Side-chain replacements in a minibinder against a Streptomyces tetratricopeptide repeat protein

A tryptophan was the most distinctive residue of this site, lying among tyrosines, a phenylalanine and a generous supply of arginines. It belonged to the target, a tetratricopeptide repeat protein from an unclassified Streptomyces, and the binder facing it was an 81-residue design with three helices. All structures and binding effects described here were computed, and none came from measurements.

Target sequence: MMLTSSQRENHAEAAAGAEVMKRSSAARRDPLYASLGHMRHANALARLHQPTESLRAMSFAEKAFGRAEDVRPSTWISFYDRAEYNALASYVWTALGEHERAESCLHRTLAAIPDDMVRNKALYTAHLSLSQARQGEVELAAGTGRRAYEMLLPASGSLRTTRTLAVTRQVIEATGTKASEAVSWTEESGRWI

Starting binder sequence: SERKKILKALKLGIFLLDEDPDEYLDEDDEVDDDEDEDDEAHDLILEIGDEIAKKNPDIENLEDFAEFVLRVLRRRVRALE

Co-folded model of the target and the binder:
Amino acid sequence: MMLTSSQRENHAEAAAGAEVMKRSSAARRDPLYASLGHMRHANALARLHQPTESLRAMSFAEKAFGRAEDVRPSTWISFYDRAEYNALASYVWTALGEHERAESCLHRTLAAIPDDMVRNKALYTAHLSLSQARQGEVELAAGTGRRAYEMLLPASGSLRTTRTLAVTRQVIEATGTKASEAVSWTEESGRWI
Amino acid sequence: SERKKILKALKLGIFLLDEDPDEYLDEDDEVDDDEDEDDEAHDLILEIGDEIAKKNPDIENLEDFAEFVLRVLRRRVRALE
């Protein structure tokens, strides 16, 4: 995949920012903050096509996350729980082209999200659909995407979920599939995405 | 300056929260690479984040949270123009 000059600059700056974050007092004080920084570093490195460095950064993120067992949940960083950790890991696997591993992480994310967090479930169901579409599993992706959309209807709009479903539709369309379930979903979703 | 510190925090927040820089940065916003302000920028992100979390108990995940934090930082940058 070829990056534009602007995209390359943004990913390179993100990677550089993560390098200096390791020295910050905030990361030293808060292992969840450190883990988040390492995970974002891994994603930037993956998007820069540096898979060895990306995997090393993921290992650092996991180690820092493990050190957070005593972290109190009173800060905003408590949103970065085990479910969210696995979701962020799925984004790194996606950037590395490891779509089966990304899907596995998203199943773990969805298993850990409480039933009453419907907007959160819809978001990660949409990402699950996208990972399935990128594996060429277009009928499965269409079914999963429909479930994400159905969760979204009663919970009011979520821009991130809608954007992810739109990318999923584009990926399915790009396969040229004639599978009836996939064609039906892409036609249906085109009216509201 | 105060504006430069907040703009640095905004750029670091865009990275940390995996957001699109084009949605939050103007084309002529330049961020100083001076490392001696990095700790202050990170502390500002944590401070603003804690304020937002207290005011918005219905936030369910990090990605929804990111939008609130970055809008606050962007608004503060614009207020100092």

That tryptophan was target W76. A script chose the replacements, always in the binder, and each candidate was built on and compared with the parent, meaning the best design up to that point.

1. D18W+L62N changed a loop aspartate that formed a salt bridge with target R40 and a helix 3 leucine that rested against target W76 and E84. The result was likely a poorer binder than the parent, so the starting design stayed. The new tryptophan only grazed R40, and the asparagine lay against target F79 instead. Losing a charge pair and removing hydrophobic cover from W76 were both plausible costs, but this candidate could not separate them.

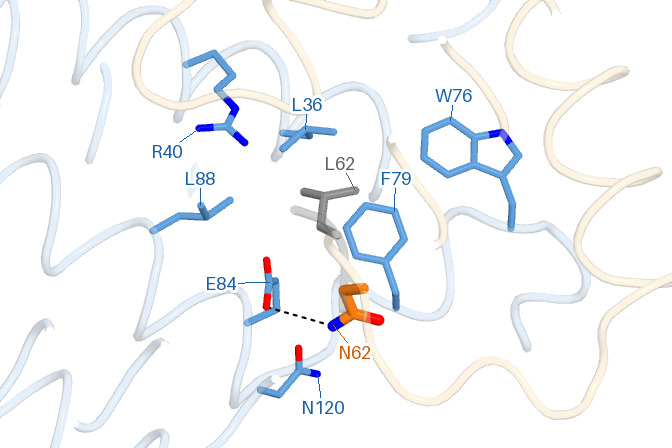
L62N near target W76, F79 and E84, with the old side chain in gray, the new one in orange and target residues in blue. These views use one predicted model apiece and draw its polar contacts as dashes; a bond that most other predictions lack is treated as absent in the text.

2. F15Y+H42S altered a helix 1 phenylalanine that touched target A14, G17, A18 and R40, and a helix 2 histidine that touched target M21, S24 and Y33 and hydrogen-bonded to Y33. In simulations of the complex, this candidate was predicted to bind more favorably, and it became the parent. The tyrosine settled against target E13 and A14, while the much smaller serine kept the bond to Y33. Binder L12 now reached target G17 and V20, and binder D18 moved its salt bridge from target R40 to R47. Helix 1 may have found a better seat, though neither replacement could be credited alone.

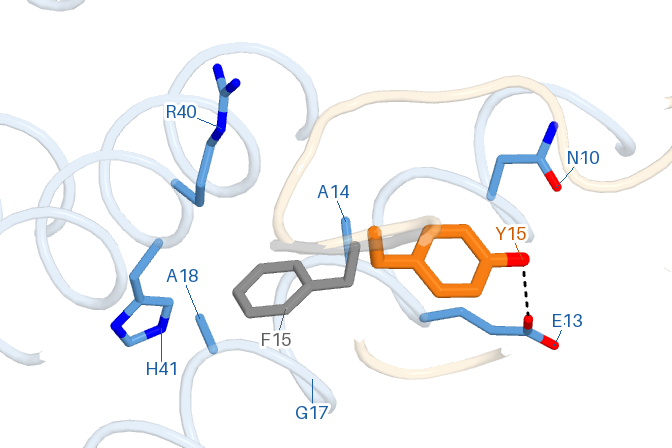
F15Y with target E13, A14, G17, A18 and R40.

3. E19N replaced the loop glutamate that paired with target R160. It was predicted to weaken binding and was dropped. The asparagine hydrogen-bonded to target R40 and touched Y91, while binder D18 left target R47 for R160. Apparently one acid was left to serve two arginines, and a neutral hydrogen bond did not make up the difference.

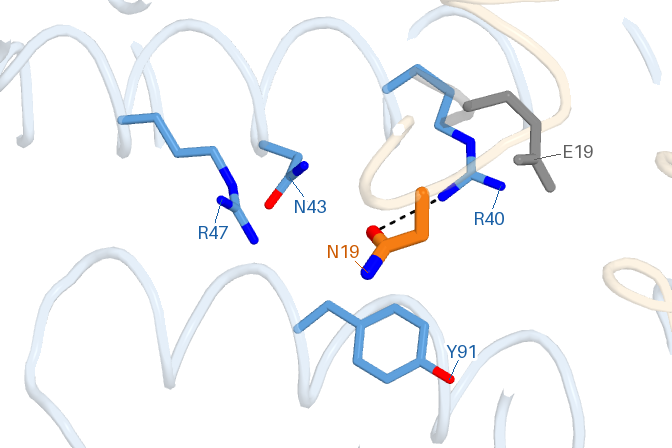
E19N with target R40, R47 and Y91, the old binder laid onto the new pose.

4. L16F+I45A involved a helix 1 leucine nestled against target M21, Y33 and L36, with a backbone hydrogen bond to R40, and a helix 2 isoleucine that just brushed target Y33 and W76. This was likely a far poorer binder than the parent and was discarded. The phenylalanine kept the leucine's contacts and also reached W76, but the alanine made no lasting contact, and binder S42 lost its hydrogen bond to target Y33. Helix 1 contacts shifted too. Crowding by the ring or lost support from the isoleucine could have been responsible.

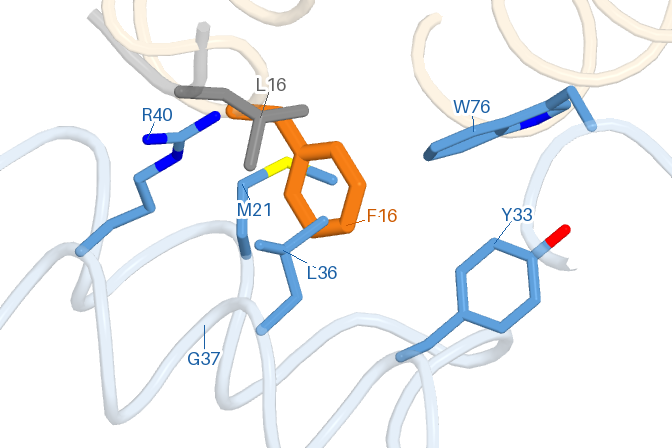
L16F with target M21, Y33, L36 and W76.

5. F65Y added a hydroxyl to the helix 3 ring that lay against target W76 and F79. The modelled candidate bound about as favorably as the parent, which was retained. The tyrosine kept both aromatic partners. Binder D58 and E60 gained contacts with target R119, while other contacts disappeared, including the salt bridge from binder E67 to target R160. The gains and losses may have cancelled.

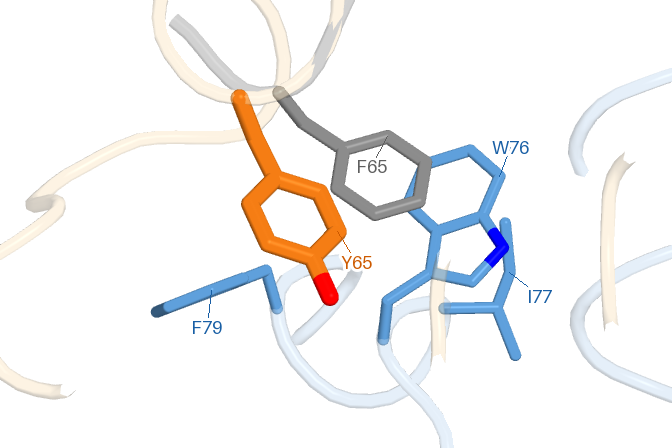
F65Y with target W76, I77 and F79.

6. D18Q neutralized the loop aspartate that leaned on target R40 and paired with R47. Predicted binding weakened, and the aspartate stayed. The glutamine made only glancing contact with target R40 and R160, and neighboring binder E19 lost its salt bridge to R160. Together with candidates 1 and 3, this suggested that the loop needed negative charge to engage these arginines, and that a polar amide was not enough.

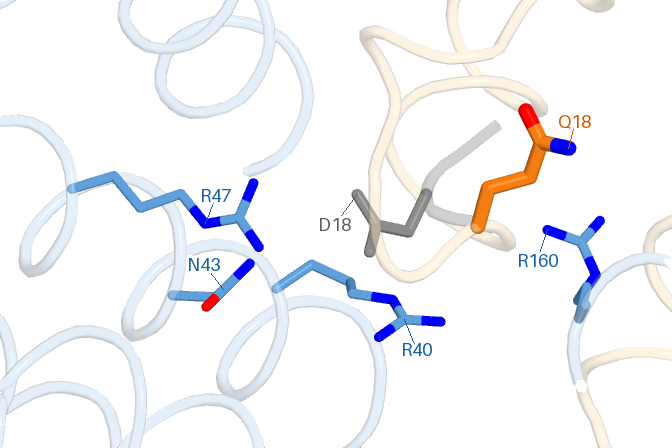
D18Q with target R40, R47 and R160.

7. Y24L+N61Q changed two loop residues: a tyrosine with no persistent target contact, and an asparagine that hydrogen-bonded to target N120 and also touched L123 and Y124. The candidate was likely a far poorer binder than the parent and was set aside. Its position on the target could not be modelled reliably, so there were no new contacts to interpret. The longer amide may have fitted badly, or the tyrosine may have supported the binder's own structure, but both ideas were guesses.

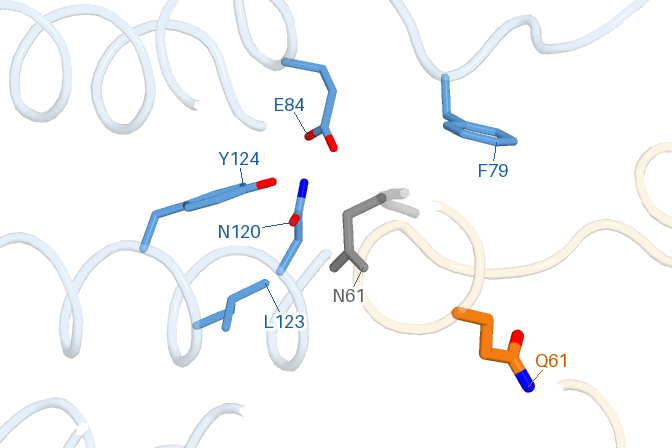
N61Q with target N120, L123 and Y124, the variant laid onto the earlier design's pose.

8. D39E lengthened a helix 2 acid that hydrogen-bonded to the backbone of target S25. In the simulated complex it was predicted to bind less favorably than the parent, so it was not kept. The glutamate retained that bond, added one to the S25 side chain and pressed against target S24 and S25. Farther away, binder L62 lost its backbone bond to target E84 and its contact with L88. The local contacts did not explain the outcome, although the extra length might have nudged the whole binder.

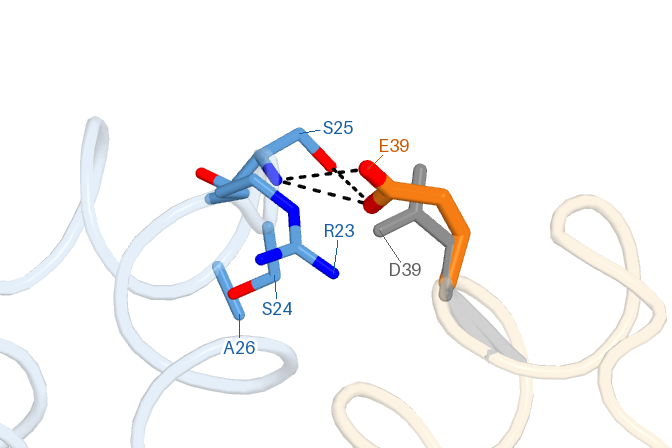
D39E with target R23, S24, S25 and A26.

9. I45V trimmed the helix 2 isoleucine at the fringe of target Y33 and W76. Computed binding was essentially unchanged, and the parent stood. The valine had no consistent target contact, while binder L62 lost touch with target L36 and binder E67 lost its salt bridge to target R160. The isoleucine probably contributed too little here for one carbon to matter.

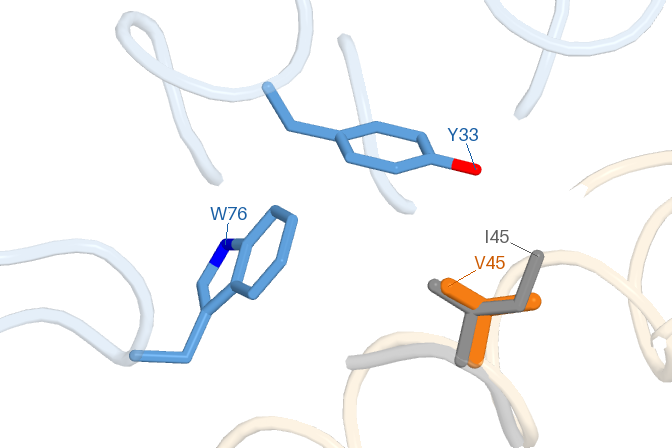
I45V with target Y33 and W76.

10. G49Y put a large ring on a helix 2 position that had scarcely reached target W76. It was likely a poorer binder than the parent, so the glycine remained. The tyrosine did contact W76, as did binder L62. However, binder S42 came away from target Y33, and binder K11 lost its salt bridge to target E13. The added bulk seemed to gain one contact by displacing others.

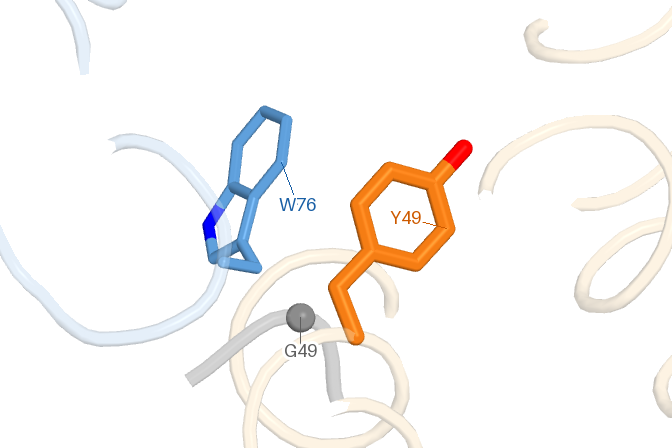
G49Y with target W76.

11. N61D+E63R changed the loop asparagine bonded to target N120 and a helix 3 glutamate that hydrogen-bonded to target Y91 and lay against R160. Modelled binding was less favorable than the parent's, and neither replacement was carried forward. The aspartate formed a salt bridge with target R119 but lacked the hydrogen bond to N120, and the new arginine put a positive charge beside R160. Repulsion was a reasonable suspect, though E63R was never tested alone.

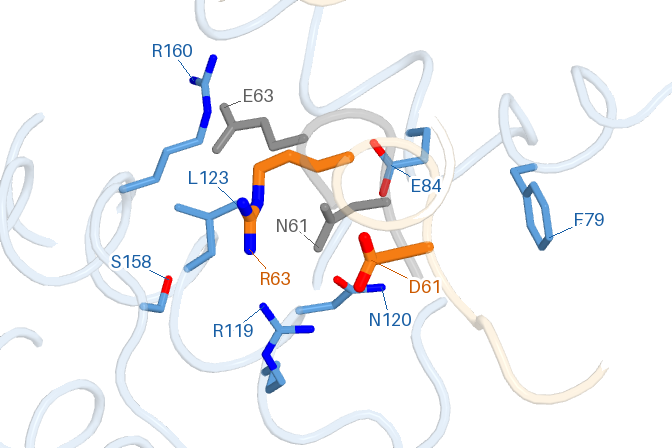
N61D+E63R with target R119, N120 and R160.

12. D39S shortened and neutralized the helix 2 aspartate at the backbone of target S25. It was predicted to weaken binding and was rejected. The serine hardly reached target S24 and S25, and the salt bridges from binder D18 to target R47 and from binder E67 to target R160 vanished. Since glutamate had also fared worse, aspartate appeared to offer a suitable combination of reach and charge.

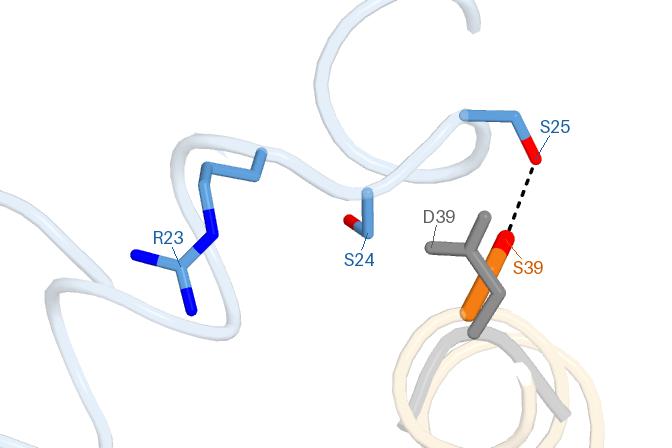
D39S with target R23, S24 and S25.

13. L46F replaced the helix 2 leucine lying among target A26, Y33 and W76. This was likely a better binder, and it became the parent. The phenylalanine kept the same neighbors, and hydrogen bonds appeared from binder D39 to target S25, binder D50 to the target W76 backbone, and the binder D58 backbone to target R119. Binder L62 gave up target F79 and L88. A flat ring presumably filled the space by Y33 and W76 better than a branched chain.

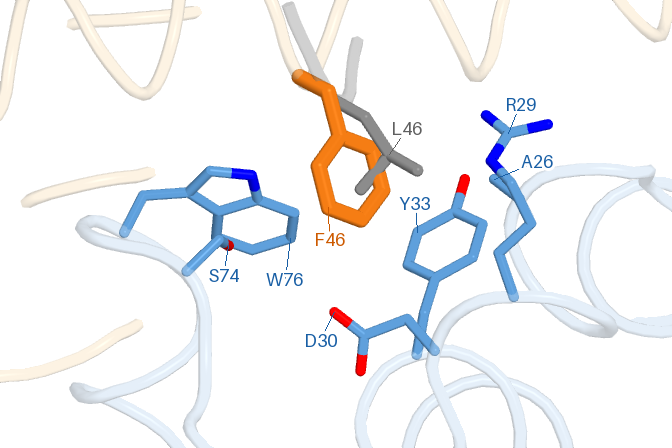
L46F with target A26, Y33 and W76.

14. F65Y+V77A combined two helix 3 replacements, at the phenylalanine against target W76 and F79 and at a valine with no stable target contact. From the simulations it was expected to bind less favorably than the parent, and it was dropped. The tyrosine kept the same partners and the alanine gained none, so the contacts offered no explanation. The earlier neutral result for F65Y pointed toward V77A, perhaps through the binder's internal packing, but that result came from a different parent.

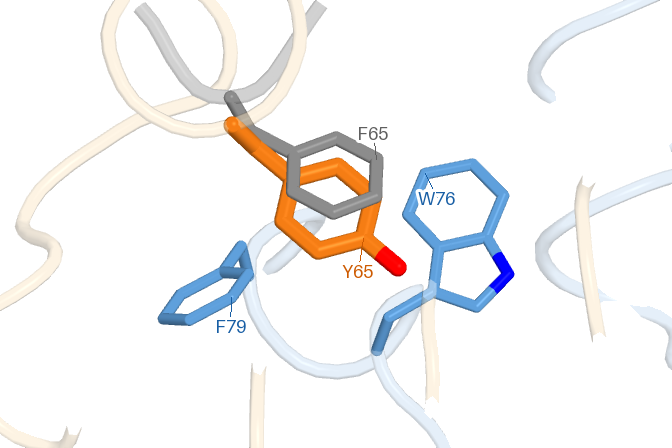
F65Y with target W76 and F79.

15. Y15F+F46W removed the hydroxyl from the helix 1 tyrosine at target E13 and A14 and enlarged the helix 2 ring at target A26, Y33 and W76. The pair weakened predicted binding, leaving the parent in place. The restored phenylalanine added target G17. The tryptophan kept Y33 and W76 but traded A26 for target D30 and I77, while binder L62 slid from target W76 to F79. The indole may have been too large, though the reversion at position 15 could also have contributed.

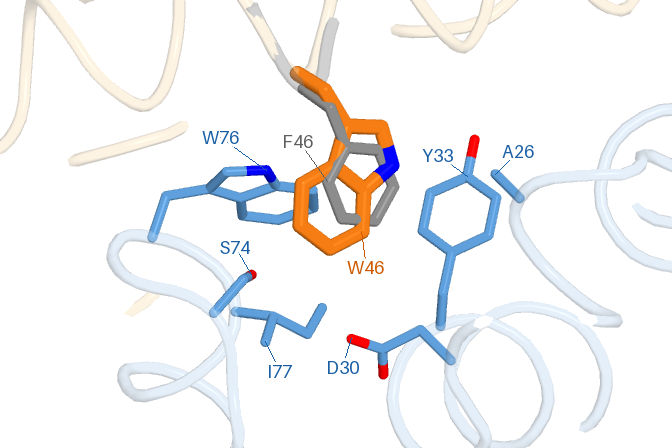
F46W with target A26, D30, Y33, W76 and I77.

The best design overall was candidate 13, which carried F15Y+H42S+L46F. It was predicted to bind far better than the starting design, and its interface was modelled with confidence.

Final binder sequence: SERKKILKALKLGIYLLDEDPDEYLDEDDEVDDDEDEDDEASDLIFEIGDEIAKKNPDIENLEDFAEFVLRVLRRRVRALE

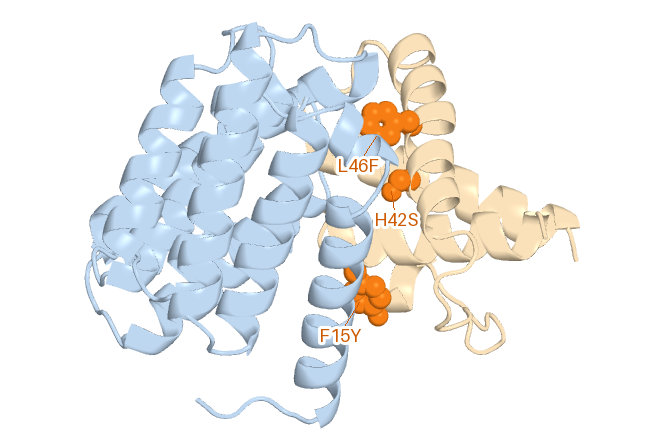
The whole final complex, with the target in pale blue, the binder in pale orange and the side chains that differ from the start as orange spheres.

The predictions favored a binder that covered target Y33, W76 and F79 with well-sized hydrophobic side chains. Phenylalanine at binder position 46 was the only gain traced to a single replacement, and binder I45, A53, I59, L62 and F65 completed that cover. On helix 1, binder L12 and L16 lay along target G17, V20 and M21. Tyrosine at binder position 15 and a small hydrogen-bonding serine at 42 were favored as a pair, while valine at 45 and tyrosine at 65 were each tolerated alone without benefit.

Around that patch, the predictions favored acids facing the target's arginines: binder D18 at R47, D43 at R29, and E19, E63 and E67 at R160. They also favored keeping binder D39 at target S25 and binder N61 at target N120. The changes to avoid were neutralizing binder positions 18 or 19, lengthening or shortening the aspartate at 39, and putting a large ring at 49. Less certainly, because they came in pairs, the predictions also argued against extra bulk at 16, tryptophan at 46, a polar residue at 62 and a positive charge at 63.